# Sequence changes in a minibinder designed against WhiA

The target was DNA-binding protein WhiA from a Clostridiales bacterium, possibly a single domain of it.

Target sequence: MLVQKYVDGKTARAGNLMLANTDKSVSAAIRQYHDAVTLRDATCGFIGVPKEIKDVAEARIEHADISLDELVERLPEKITKSGLYHRLQKLHELAEKIREEGK

Starting binder: MLSEDVKERIEGHINTFKSFMKGNGQIFNRLAEQLIEGVEDNDKEKAQSKLNGIGVASRASKADTEDFIRKIDEELSK

All structures and all verdicts on binding come from computed predictions of the interface, not from measurements.

Candidate 1. The binder changes F20->D, Q26->H and G53->Y together underperformed the starting design in silico by a wide margin. No reliable binding mode was found. In helix 1, F20 had rested against target Y33, H34 and V37, and Q26 had hydrogen-bonded to the backbone of target E62 and A64. G53, in helix 2, had grazed target T22 and V26. Putting a charge on a largely hydrophobic patch may have been costly, but the effects could not be separated.

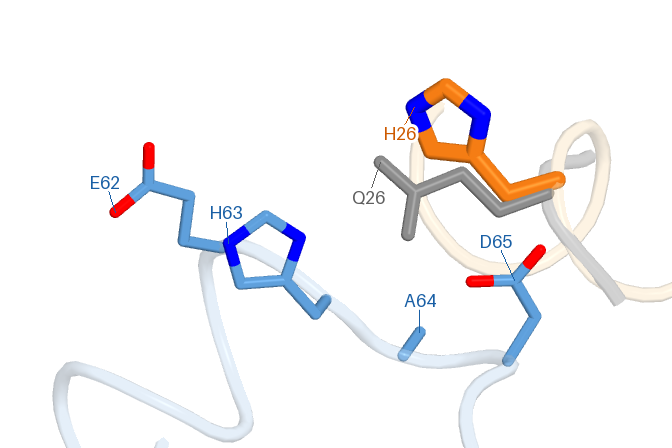
Q26->H overlaid on the earlier pose near target E62, H63, A64 and D65, with the old side chain gray, the new one orange and target residues blue. Only one of the repeated predictions is pictured each time, with dashes for its possible hydrogen bonds; the description keeps to bonds found in a majority of the models.

Candidate 2. G23->Y with K50->Y was predicted to be very harmful. The backbone of G23 (helix 1) had hydrogen-bonded to target Y33, and K50 (helix 2) had formed a salt bridge with target D23. The new complex could not be modelled with confidence. Tyrosine may have crowded the close approach that glycine allowed, and it could not supply lysine's charge.

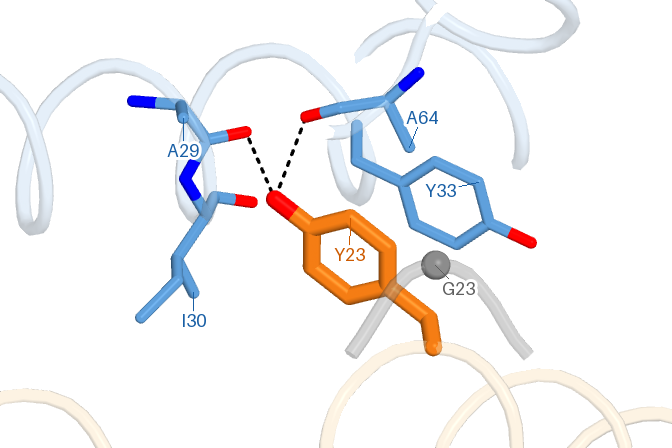
G23->Y beside target A29, I30, Y33 and A64.

Candidate 3. Combining T16->V, K22->L and L31->F in helix 1 was expected to reduce affinity sharply. Valine lacks the hydroxyl with which T16 had hydrogen-bonded to target D41, and it made no lasting contact. Position 22 still only brushed target Y33, and F31 met target V26 as leucine had. Target D65 gained a salt bridge from binder R30 but lost contact with binder Q26. The missing hydrogen bond was a plausible, unproven cause.

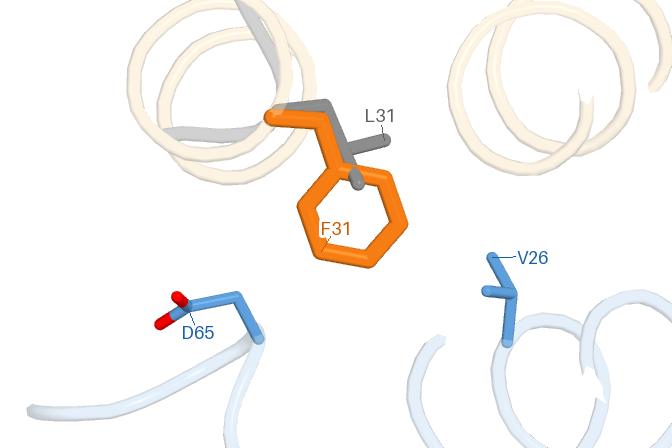
L31->F near target V26 and D65, with the old binder overlaid on the new pose.

Candidate 4. With I27->Q and R59->M, the binder underperformed in silico. I27 (helix 1) had nestled against target I30, A64 and D65. Glutamine kept D65 and hydrogen-bonded to the A64 backbone, but gave up I30. Position 59 (helix 2) had no persistent contact in either form, suggesting that a polar bond at 27 was a poor exchange for hydrophobic contact.

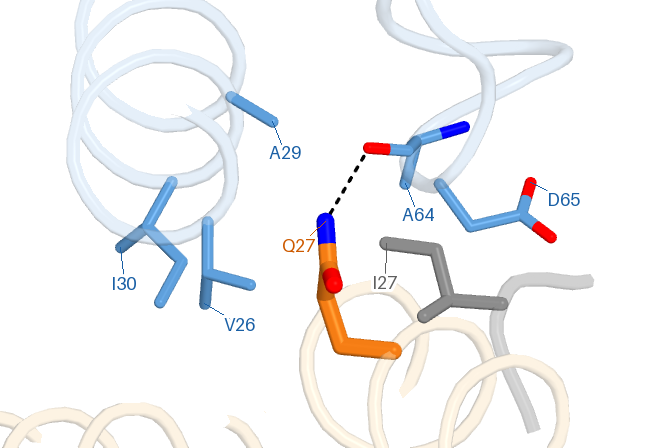
I27->Q among target V26, A29, I30, A64 and D65.

Candidate 5. R30->Q was predicted to be harmless but brought no gain, so the starting design remained the incumbent. Glutamine lay against target D65 as arginine had, and binder S49 picked up target L19. A positive charge at this helix 1 position seemed dispensable here.

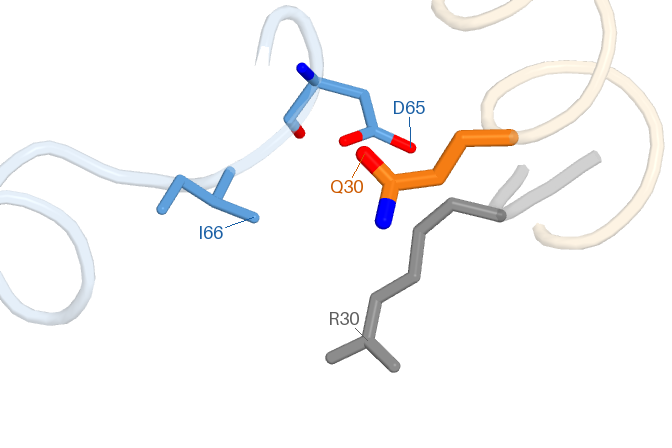
R30->Q beside target D65 and I66.

Candidate 6. K22->S, I27->L and S49->Q left expected affinity about level and were not kept. Position 22 stayed at the fringe of target Y33, while leucine preserved the contacts with target I30, A64 and D65, consistent with a preference for an aliphatic side chain at 27. In helix 2, Q49 reached target M18 and L19, where serine had only skimmed target N21, T22 and D23.

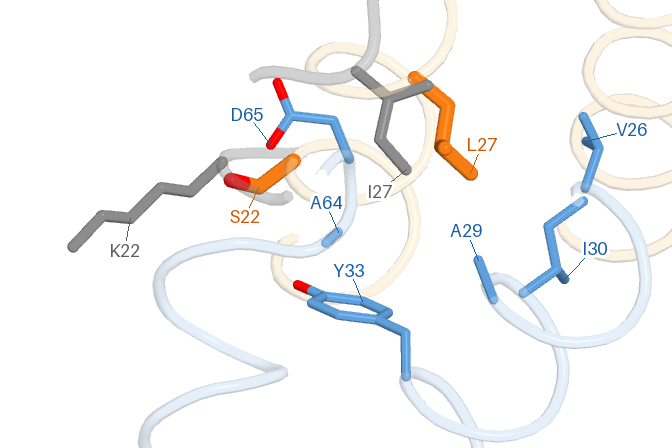
I27->L and K22->S with target V26, A29, I30, Y33, A64 and D65.

Candidate 7. R30->K plus S49->A outperformed the starting design in silico and became the incumbent. Lysine retained the contact with target D65, and alanine settled against target M18 and L19. Binder E45 gained target G15, while binder I27 lost target D65. A small nonpolar residue may have suited the methionine and leucine surface, although Q49 had reached it without net benefit and neither change was tested alone.

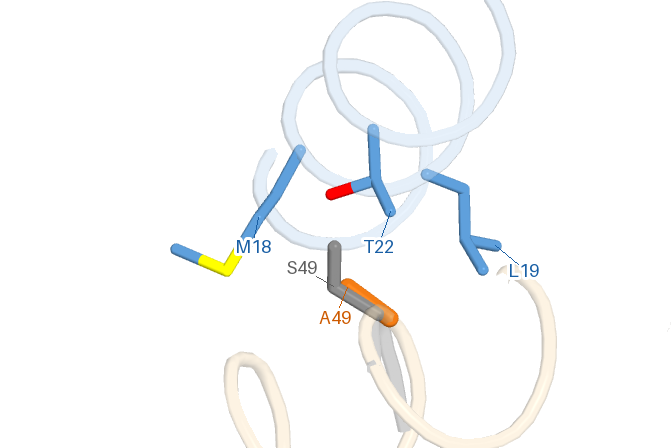
S49->A near target M18, L19 and T22, with the old binder overlaid on the new pose.

Candidate 8. Q26->N was expected to reduce affinity. Glutamine had hydrogen-bonded to the backbone of target E62 and A64 and leaned on A64 and D65. Asparagine kept only D65, which binder I27 also regained. Shorter by one methylene, it probably could not bring its amide to the backbone of this target loop.

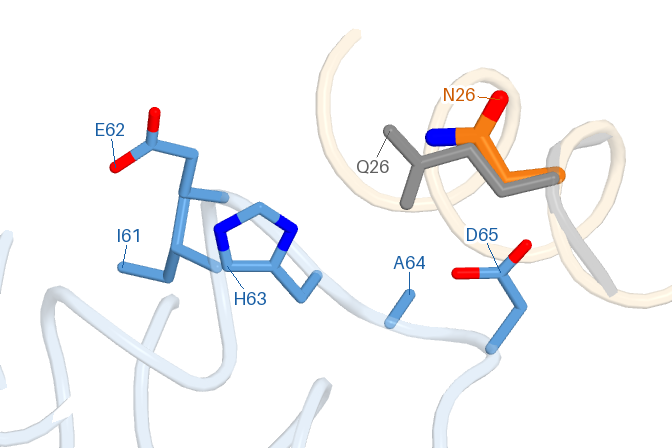
Q26->N beside target I61, E62, H63, A64 and D65.

Candidate 9. E45->V was predicted to be neutral, and the incumbent stood. Valine, in helix 2, maintained the contact with target G15 and added target M18. The extra hydrophobic contact yielded no evident advantage, and the glutamate's charge appeared unnecessary.

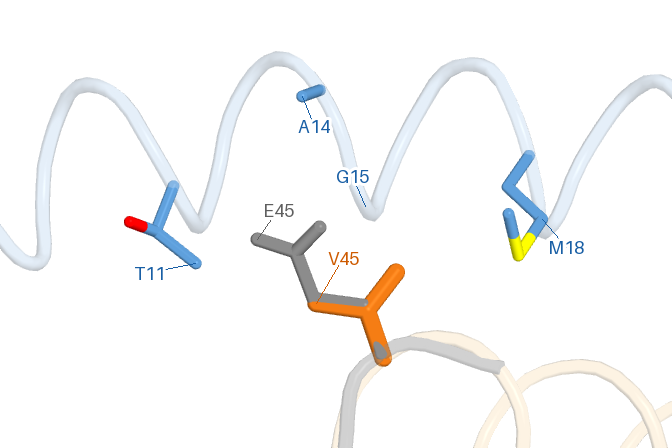
E45->V facing target T11, A14, G15 and M18.

Candidate 10. The pair E45->M and A57->F underperformed badly in silico. E45 had touched target G15, and A57, also in helix 2, had lain just within reach of target V26 and I30. No dependable pose emerged. Since position 45 had tolerated a nonpolar residue, the bulky ring at 57 was the likelier problem, though methionine could not be cleared.

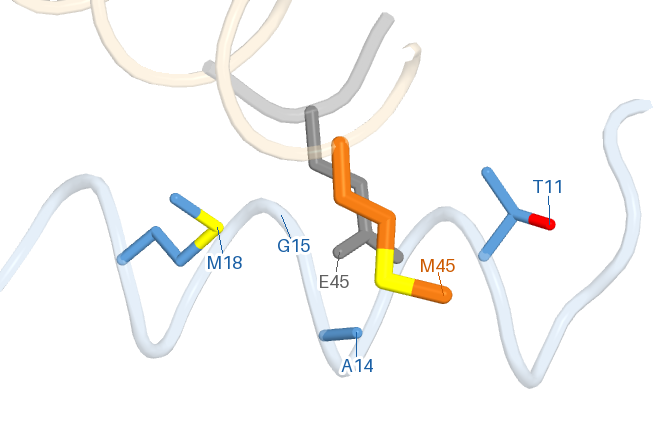
E45->M near target T11, A14, G15 and M18.

Candidate 11. N52->S was predicted to be helpful and was carried forward. Like asparagine, serine at this helix 2 position touched target L19 and hydrogen-bonded to target D23. A compact hydroxyl is a good donor for a carboxylate, but the unchanged contacts did not explain the gain.

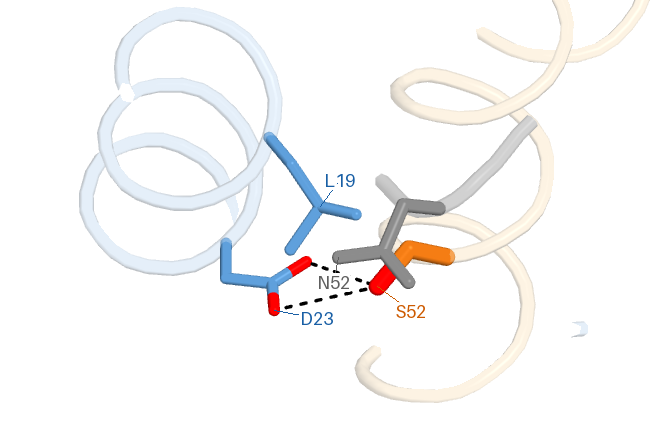
N52->S with target L19 and D23.

Candidate 12. A large fall in affinity was expected from V56->K. Valine, in helix 2, had fitted against target D23, V26 and S27. Lysine lost S27 and formed no salt bridge with D23, while binder A49 and S52 both lost target L19. The long, charged side chain may have disturbed how the helix sat on the target.

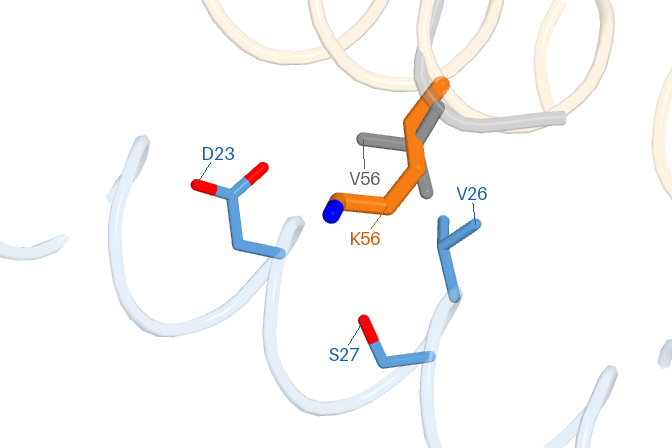
V56->K against target D23, V26 and S27.

Candidate 13. A49->V, L51->A and D64->L, all in helix 2, were jointly predicted to be very harmful. A49 had contacted target M18 and L19, L51 had made no stable target contact, and D64 had hydrogen-bonded to target H34. The candidate's placement was too uncertain to interpret. Leucine could not form that bond, and shortening L51 might have loosened the binder's own fold.

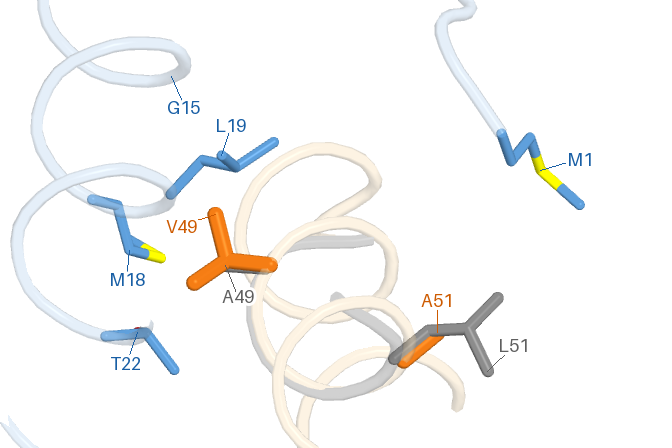
A49->V and L51->A overlaid on the earlier pose near target M1, G15, M18, L19 and T22.

Candidate 14. The candidate carrying G23->L, S52->D and D64->P fell far short of the incumbent in silico. The original residues had hydrogen-bonded to target Y33, D23 and H34, respectively, and no trustworthy pose remained. Each change carried a risk: leucine added bulk at a close approach, aspartate faced a like charge, and proline tends to disrupt helices.

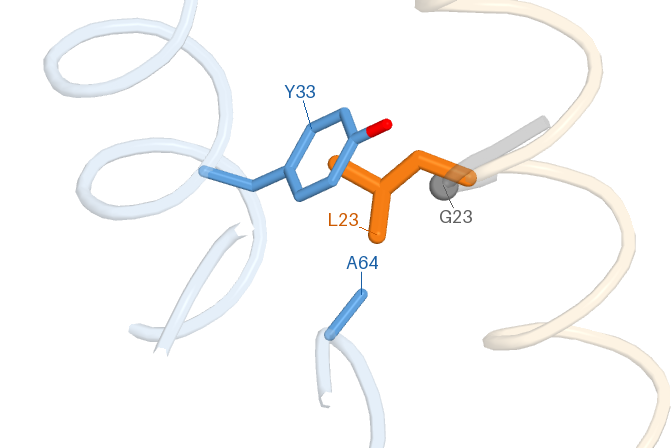
G23->L overlaid on the earlier pose beside target Y33 and A64.

Candidate 15. N24->L, K30->R and A57->V were expected to enhance affinity, and all were retained. In helix 1, N24 had scarcely reached target H34, whereas leucine rested on target I30. The restored arginine kept target D65 and added a salt bridge to target E70. V57 remained marginal to target V26 and I30, and binder K46 lost target M18. Better hydrophobic coverage and the charge pair could both have contributed.

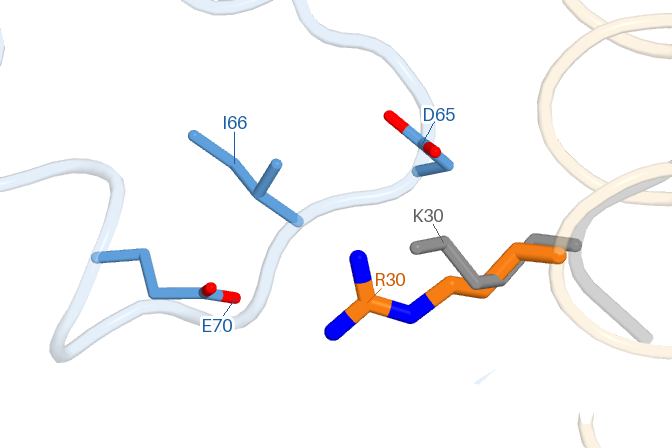
K30->R with target D65, I66 and E70.

Candidate 16. Introducing F20->L, S52->N and S61->M was predicted to be harmful. Leucine kept target H34 and V37 and added target Y33. N52 still touched target L19 but lacked serine's hydrogen bond to target D23. Position 61 (helix 2) stayed clear of the target, and binder K46 regained target M18. The result agreed with the earlier preference for serine at 52, though losing the aromatic ring may also have mattered.

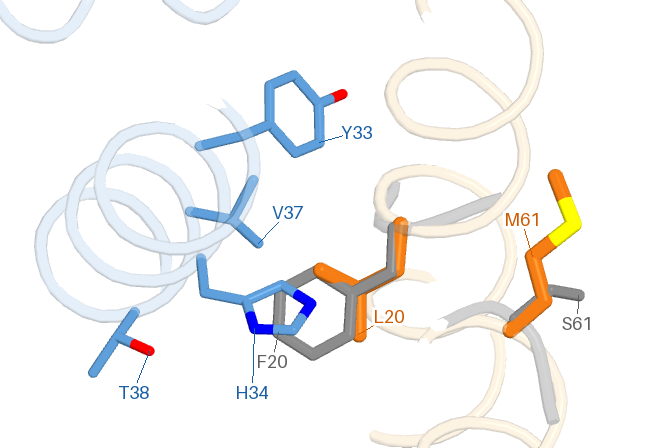
F20->L and S61->M with target Y33, H34, V37 and T38.

Candidate 17. Q26->R with A49->S performed about as well as the incumbent in silico and was not adopted. Arginine hydrogen-bonded to the backbone of target I61 and E62 in place of A64. S49 traded target M18 for L19 and a hydrogen bond to target T22. Binder V56 gained target S27, and binder S52 lost target L19. These exchanges appeared to balance, with arginine long enough to reach the target backbone.

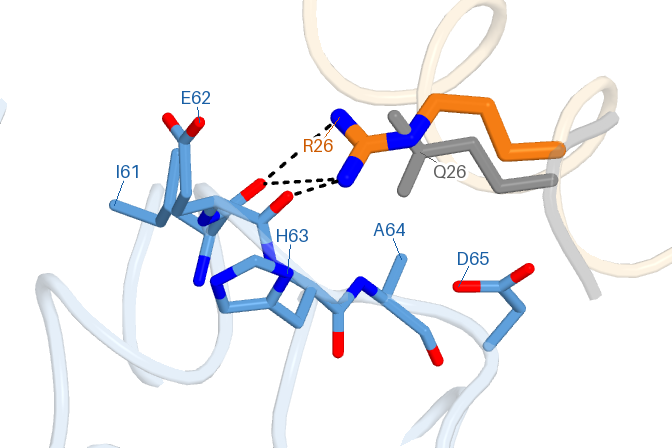
Q26->R beside target I61, E62, H63, A64 and D65.

Candidate 18. F20->L, V57->F and D64->S were expected to reduce affinity severely. The binder adopted a different pose, in which L20 met target I30 instead of H34 and V37. F57 pressed against target V26, I30 and D65, and S64 lacked aspartate's hydrogen bond to target H34. L20 had not caused such a shift in candidate 16, so the ring at 57 or the lost bond may have displaced the binder.

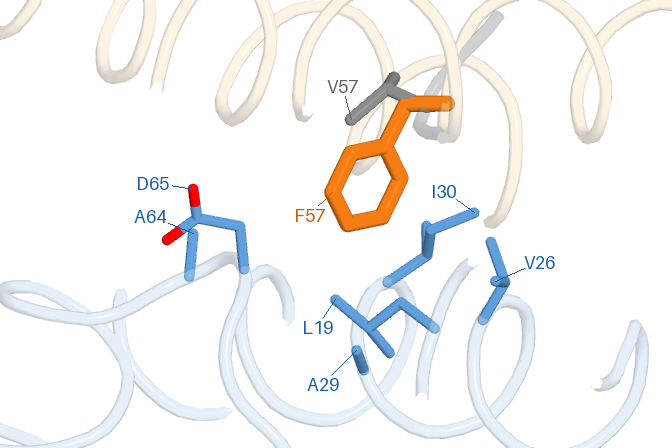
V57->F among target L19, V26, A29, I30, A64 and D65, with the old binder overlaid on the new pose.

The best design overall was candidate 15, which differed from the start by N24->L, S49->A, N52->S and A57->V. It far outperformed the starting design in silico, and its interface was predicted with confidence.

Final binder: MLSEDVKERIEGHINTFKSFMKGLGQIFNRLAEQLIEGVEDNDKEKAQAKLSGIGVVSRASKADTEDFIRKIDEELSK

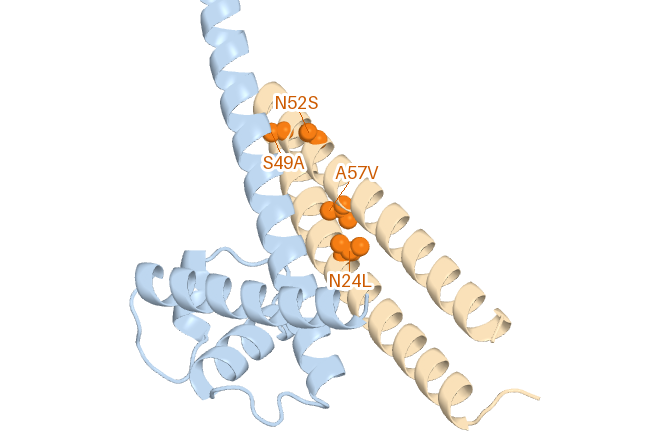
The final complex, with the target pale blue, the binder pale orange and side chains that differ from the start as orange spheres.

The predictions favored hydrophobic binder residues over the target's helical surface: F20 on H34 and V37, L24, I27 and A60 around I30, and L31 and V56 on V26. Leucine also appeared acceptable at 27. Small residues suited the close approaches, with binder G23 at target Y33, A49 at target M18, and S52 hydrogen-bonding to target D23. The other polar links ran from binder T16 to target D41, S19 to Y33 and R40, R30 to E70, and D64 to H34. Position 26 favored a donor long enough to reach the backbone around target E62 and A64, while position 45 accepted glutamate or valine.

On their own, lysine at 56 and asparagine at 26 were predicted to weaken binding. The predictions also argued against bulk at 23, phenylalanine at 57, glutamine at 27, and replacing T16, F20 or D64, although that evidence came only from combined changes.